Designing a minibinder against a RelE/ParE family toxin

The target is a Brevundimonas toxin of the RelE/ParE family, from a type II toxin-antitoxin system, and the sequence used may be one domain of it.

Target sequence: MNIVSIKNKAVQALFDGADPAKVKGLAPAVAKKIHQQMSFLEAADTIKKVADSFANWKVHELTPRYPGKWSLTVTGNWRLTFYLDKATGEITDMDYEDYH

The site is mostly helical, with loops at its edges, and mixes nonpolar side chains with polar and charged ones. Facing it is a helical minibinder of 80 residues.

Starting binder: QSKLSEKQLAKVLAFMVENFSFAIARELRRMLKKYQDSGDMSRLIEQIRKKFGHKGDEHLEKLIRMIKKMMEENEDEDED

Computed backbone of the complex, before any changes:
């Protein structure tokens, strides 16, 4: 799949090549996890392949409230979220959100 | 036919995630996909060295050796 746009400034910095240990607003372990998640999202052809490969990421669509929006568990209540166009494989509006 | 298996690709991707920044790993993944789809993995190694090889990066050389070894293993299996 292909990451096209990112809403979160720290996630954008990682995407642009920042050292995970030096990203403001993210603990190094969290930044490393997000880096891994972004890498495998781009490597995989489908979201199902990511879900099947990483059961502990609890990959799921946020239906019915947010159709097309997907969530991965990063740490605790924090999630990596994004919209996915399944026809194009394009990932948009990637964000790092606290779900209490 | 010079293509990596799905298991070999997973190992290469895991190495890229562990040893490079996201930006560099992204370029390497896109190059990997391009030459995997065309079946021309020898050109992949040449292009990696051309683009990144001027600094003697030990992680980059380890990546190249990993890919070469996988290609050699596949050729031995296909010679029959």
């Amino acid at each position: 799949m292909n990451i096209v746009s990112i809403k979160n400034k720290a996630v954008q910095a990682l995407f642009d090549g920042a050292d995970p240990a030096k990203v403001k607003g993210l603990a190094p372990a969290v930044a490393k996890k997000i880096h891994q998640q972004m890498s495998f999202l781009e490597a995989a052809d489908t979201i199902k392949k990511v879900a099947d490969s990483f059961a502990n990421w609890k990959v799921h669509e946020l239906t019915p409230r947010y159709p097309g929006k997907w969530s991965l568990t990063v740490t605790g209540n924090w999630r990596l979220t994004f919209y996915l166009d399944k026809a194009t494989g394009e990932i948009t509006d990637m964000d790092y959100e606290d779900y209490h | 036919q010079s293509k990596l298996s799905e298991k070999q690709l997973a190992k290469v991707l895991a190495f890229m995630v562990e040893n490079f920044s996201f930006a560099i790993a992204r370029e390497l993944r896109r190059m990997l996909k391009k030459y995997q789809d065309s079946g021309d993995m020898s050109r992949l190694i040449e292009q990696i060295r051309k683009k990144f090889g001027h600094k003697g990066d030990e992680h980059l050389e380890k990546l190249i050796r990993m890919i070469k070894k996988m290609m050699e293993e596949n050729e031995d299996e296909d010679e029959d």

At the start, L13, V17 and E18 of the binder's first helix meet target A43, Q36 and K32, respectively. From the second helix, F22 lies among target F15, H35, M38 and S39, while R26, R29 and R30 face the surface around target N2 and E42. All structures and effects on binding here are computed, not measured, and may be mistaken. Each step mutates the incumbent, the best design so far, and is compared with it.

1. What happens when the binder takes E18Q in its first helix and R30E in its second? Result: The pair ranks lower and is dropped. E18 forms a salt bridge with target K32 and R30 a hydrogen bond with target N2, whereas the variant cannot be placed reliably. Removing one charge or reversing the other could be responsible.

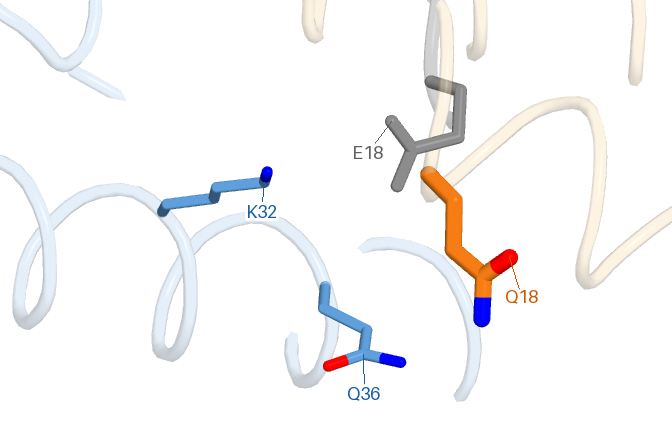
Binder mutation E18Q near target K32 and Q36, with the old side chain gray, the new one orange and target residues blue. Dashes in these pictures mark polar contacts in a single prediction; only those that persist from model to model count as bonds in the text.

2. How does the second helix respond to F22P with K34G? Result: The change is predicted to be harmful. F22 fills a largely nonpolar patch and hydrogen-bonds through its backbone to target H35, while binder K34 has no lasting contact. The variant's position is uncertain. Losing the ring may matter, but proline and glycine can also each destabilize a helix.

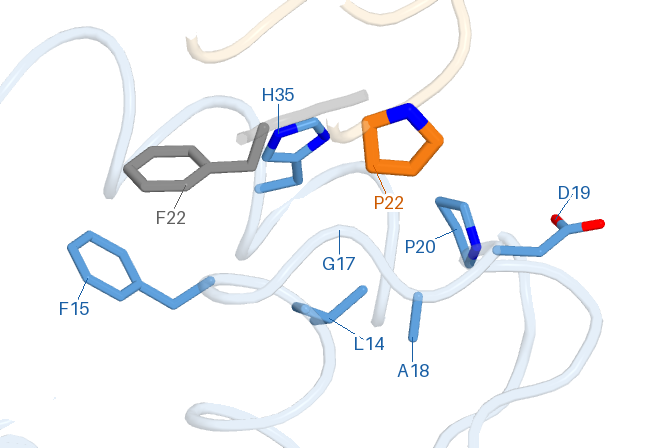
Binder mutation F22P, with target residues including F15, G17 and H35.

3. What does R29I, a nonpolar side chain for a charged one in the second helix, do? Result: It is predicted to be harmless but no improvement, so the starting design stays. Arginine touches target S39 and pairs with E42; isoleucine keeps S39 and reaches target A43. The new nonpolar contact may roughly repay the lost salt bridge.

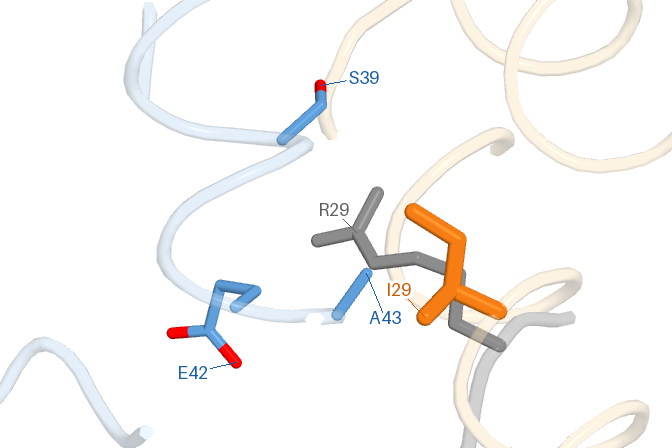
Binder mutation R29I beside target S39, E42 and A43.

4. And R26N, one turn earlier in that helix? Result: This is computed to be unfavorable. R26 hydrogen-bonds to target N2 and the backbone of I3, lies against F15 and forms a salt bridge with E42. No dependable arrangement emerges for the variant. Short, neutral asparagine probably cannot span those partners.

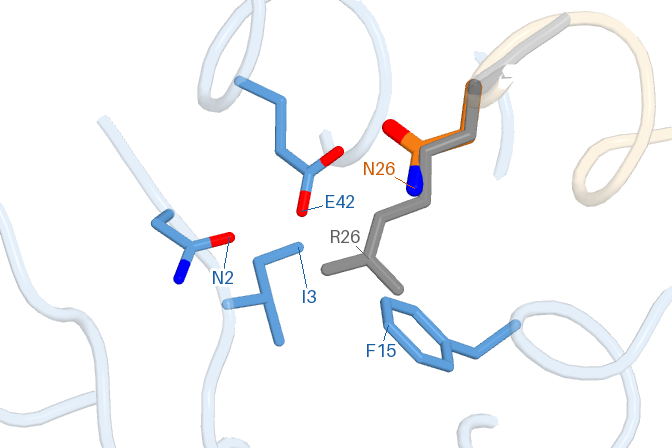
Binder mutation R26N laid onto the earlier design's pose, with target N2, I3, F15 and E42.

5. What follows from Y35R, also in the second helix? Result: The variant ranks higher and becomes the incumbent. Neither tyrosine nor arginine keeps contact with the target, but binder L13 gains target F40, and binder V17 gains target H35. The helices may settle differently, though contacts at position 35 do not explain the gain.

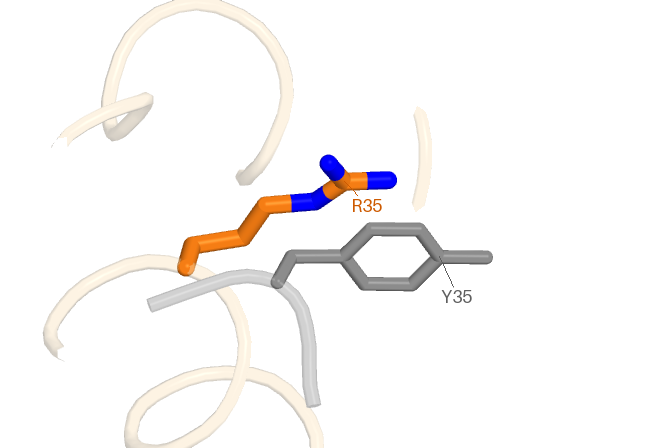
Binder mutation Y35R, with no target residue close enough to draw.

6. How does D78M, in the fourth helix near the chain's end, fare? Result: It ranks about level and is not kept. Neither side chain engages the target. A hydrogen bond from binder R30 to target N2, seen also in the starting design, registers as gained here without evident benefit.

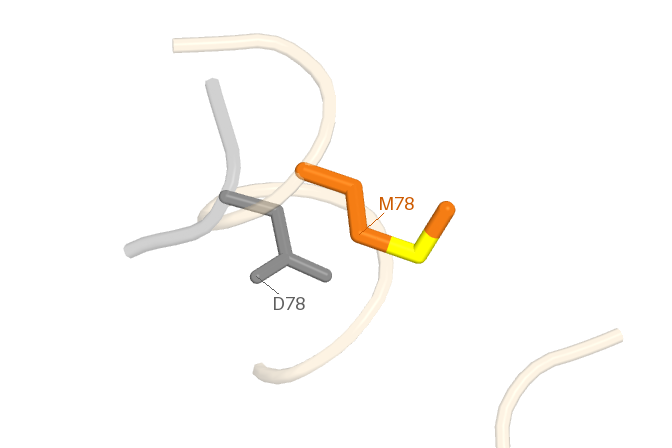
Binder mutation D78M, with no target residue within drawing range.

7. What if A10F puts an aromatic ring on the first helix? Result: The mutation is predicted to be helpful and joins Y35R in the incumbent. Alanine only grazes target F40, whereas phenylalanine rests against both F40 and F54. The ring plausibly covers an aromatic patch that a methyl group leaves exposed.

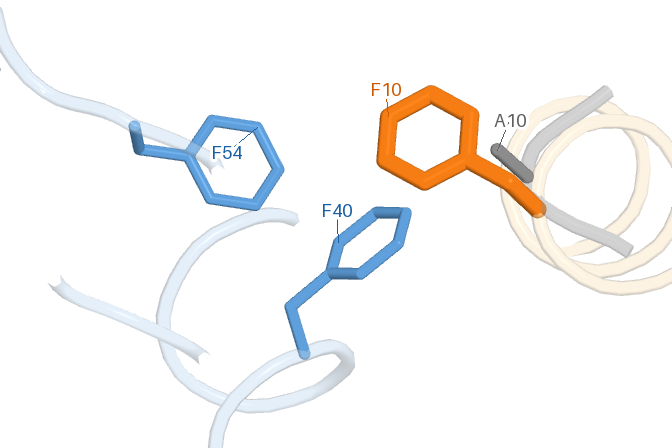
Binder mutation A10F beside target F40 and F54.

8. Where does E6T, early in the first helix, lead when combined with R29I? Result: The design ranks far lower. T6 loses the salt bridge that E6 makes with target K49. I29 gives up a hydrogen bond to target S39 and the bridge to E42 while reaching A43, and binder K33 gains target A43 and the E42 backbone. Since R29I alone is neutral in step 3, suspicion falls on E6T, although the incumbent has changed since then.

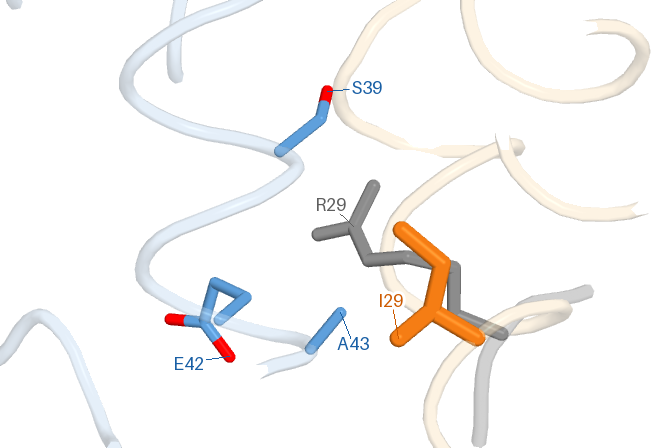
Binder mutation R29I with target S39, E42 and A43.

9. What about reversing the charge at position 29 with R29E? Result: This is computed to be strongly unfavorable. Arginine bonds with target S39 and E42, and the glutamate variant finds no convincing fit. Because isoleucine also removes the salt bridge yet is tolerated in step 3, repulsion from E42 is the likelier explanation.

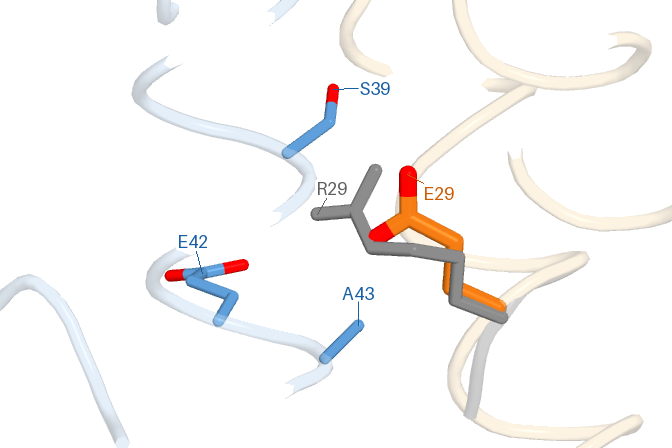
Binder mutation R29E laid onto the earlier design's pose, near target S39, E42 and A43.

10. Suppose F20R, in the loop between the first two helices, accompanies R26S: what then? Result: The pair is predicted to be very harmful. In the incumbent, the F20 backbone bonds to target H35, and R26 links target N2, I3, F15 and E42. The variant's placement is unresolved. Serine seems too short to replace arginine, echoing step 4, but the loop mutation may contribute.

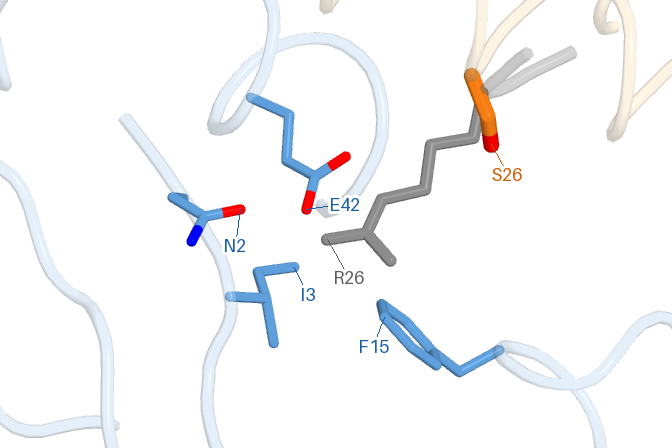
Binder mutation R26S laid onto the earlier design's pose, with target N2, I3, F15 and E42.

11. What comes of exchanging neighboring arginines in the second helix through R26K and R29S? Result: The variant ranks far below the incumbent. Both arginines pair with target E42, and their replacements yield no trustworthy complex. Lysine keeps the charge but lacks arginine's flat, branched hydrogen-bonding group, which position 26 may need. With R29S also present, that remains an inference.

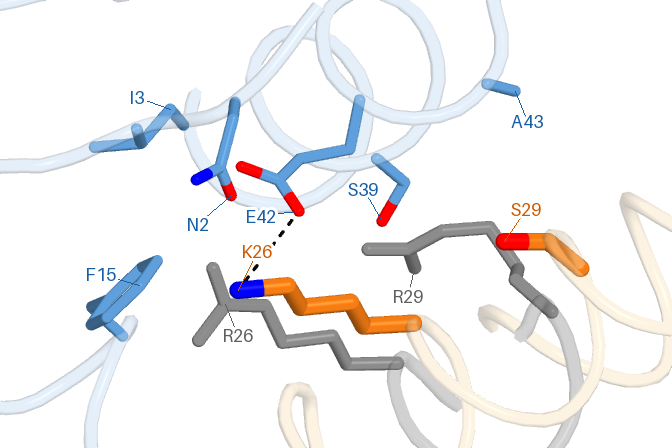
Binder mutations R26K and R29S, with target N2, I3, F15, S39, E42 and A43.

12. How does the first helix take F10V, one nonpolar residue for another? Result: The swap is computed to be highly unfavorable. Phenylalanine reaches target F40 and F54, while valine merely brushes F40, much as alanine does. Together with step 7, this suggests that the position needs size and reach as well as nonpolar character.

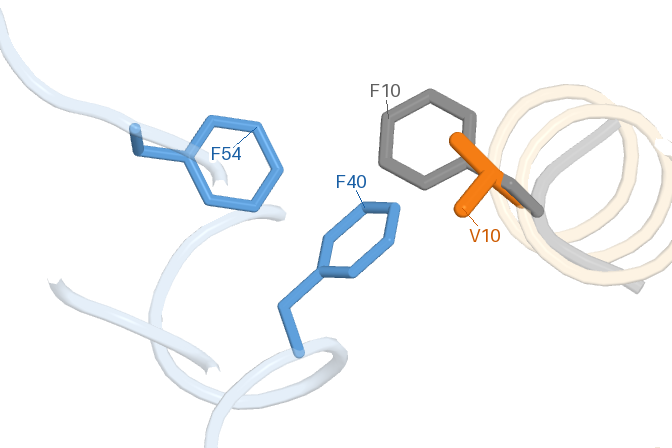
Binder mutation F10V beside target F40 and F54.

13. And if F10V comes with F22G, at the start of the second helix? Result: This too ranks far lower. The rings facing target F40 and F54 and the patch around target F15 and M38 are both gone, and no clear binding arrangement is predicted. F10V is already very costly alone, so glycine's share is unknown.

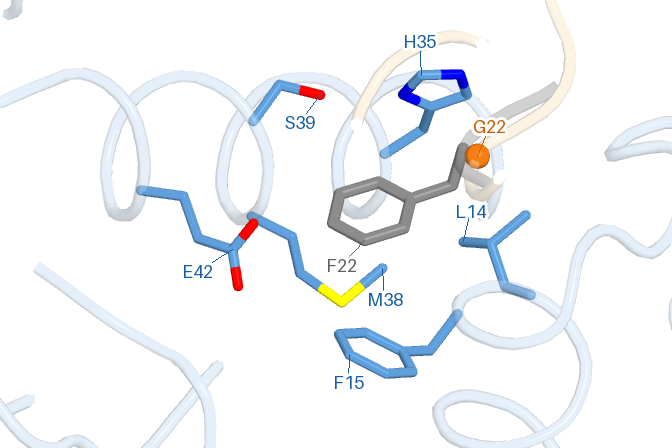
Binder mutation F22G laid onto the earlier design's pose, with target residues including F15, H35, M38 and S39.

14. What do A23K in the second helix and D78M in the fourth do together? Result: They are computed to be favorable, and both enter the incumbent. Alanine only skims target F15, D16 and G17, whereas lysine lies against D16. Opposite charges may help, although no salt bridge is seen. M78 still makes no steady contact and is neutral alone in step 6, so A23K is the likelier contributor.

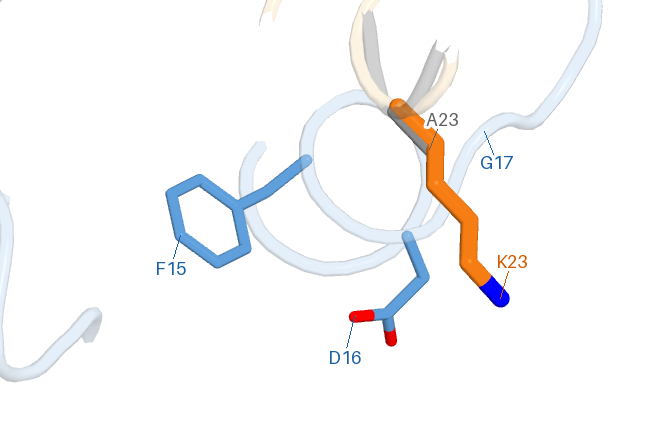
Binder mutation A23K near target F15, D16 and G17.

15. How does a lysine do in the first helix, as L13K? Result: It is predicted to be severely harmful. Leucine nestles against target F40 and A43, while the variant cannot be positioned with confidence. These nonpolar partners would offer a charged group little compensation for leaving water, which probably explains the drop.

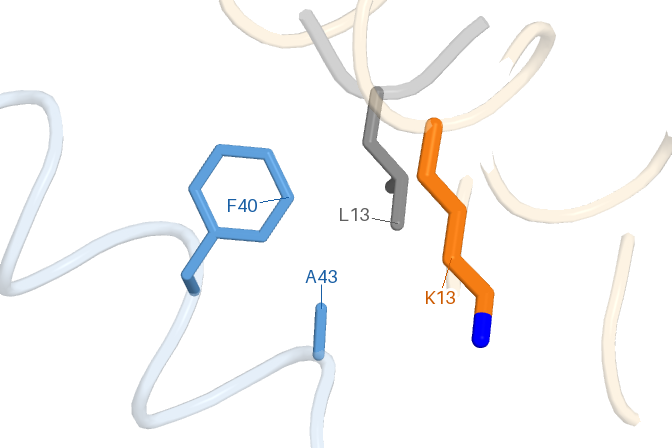
Binder mutation L13K beside target F40 and A43.

16. What is the effect of R30F, a new ring on the second helix? Result: The design ranks lower, and R30 stays. Arginine hydrogen-bonds to target N2, whereas phenylalanine finds no regular partner. Unlike the ring at position 10, this one apparently has no nonpolar surface within reach.

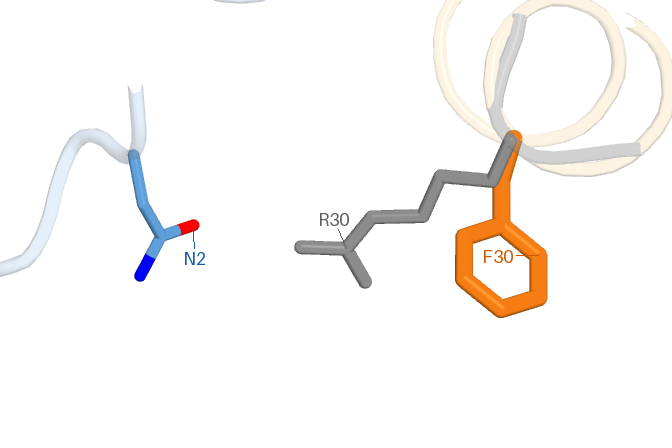
Binder mutation R30F near target N2.

17. What happens when A25I and R29I put isoleucines a turn apart in the second helix? Result: The pair is predicted to be helpful and is carried forward. I25 meets target S39, where alanine has no stable contact. I29 trades arginine's polar bonds for close contact with target E42 and A43. Binder V17 gains target F40, and binder F22 gains target I3 and E42 while ceasing to lean on H35; binder R30 loses its bond to target N2. Given step 3, the gain may come from I25 or from the isoleucines forming a joint nonpolar surface.

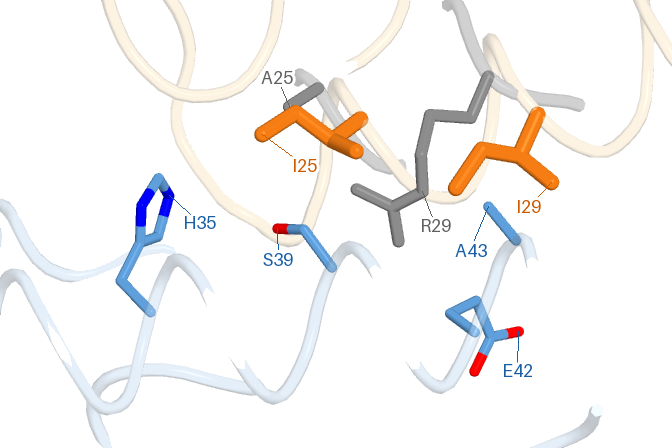
Binder mutations A25I and R29I, with target H35, S39, E42 and A43.

18. How do L13V in the first helix and F22P in the second compare with the incumbent? Result: They are computed to be strongly unfavorable and are not kept. Valine retains target S39 and F40 but misses A43. Proline touches only target H35, giving up the backbone bond to it and the ring's contacts with I3, F15, M38, S39 and E42. Binder F20 and S21 also lose their hold on target H35 and G17. New contacts from binder E6 and F10 do not compensate. Proline, lacking both an aromatic ring and a backbone NH, looks the larger problem, though neither mutation is tested alone.

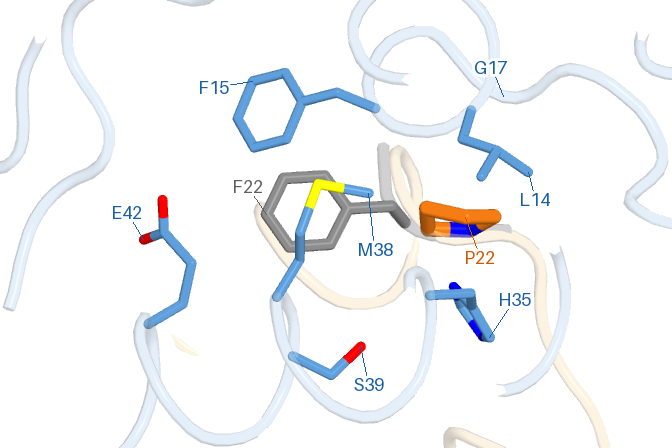
Binder mutation F22P, with target residues including F15, H35, M38, S39 and E42.

The best design overall is that of step 17, which ranks far higher than the start. It carries A10F, A23K, A25I, R29I, Y35R and D78M, and its interface is predicted with confidence.

Final binder: QSKLSEKQLFKVLAFMVENFSFKIIRELIRMLKKRQDSGDMSRLIEQIRKKFGHKGDEHLEKLIRMIKKMMEENEDEMED

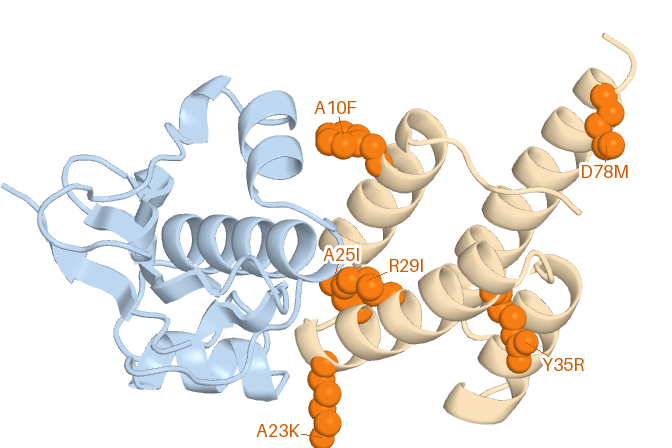
The whole final complex, with the target pale blue, the binder pale orange and side chains that differ from the start as orange spheres.

So what does this target want from a binder? Along the first helix, the predictions favor a nonpolar face: a large aromatic at position 10 for target F40 and F54, leucine at 13 for F40 and A43, and valine at 17. Binder E6 and E18 flank this face and pair with target K49 and K32, though neither is tested alone.

On the second helix, they favor phenylalanine at 22 against target F15 and M38, and arginine at 26 to link target N2, I3 and E42. Lysine at 23 appears to suit target D16, and isoleucines at 25 and 29 together cover target S39, E42 and A43, with binder K33 pairing with target D45 beyond them. Arginine at 35 is favored without any steady contact.

The predictions argue against small side chains at binder positions 10 and 26, lysine at 13, an acid at 29 beside target E42, and phenylalanine at 30. Proline or glycine at 22 also appears best avoided, although each is seen only alongside another mutation.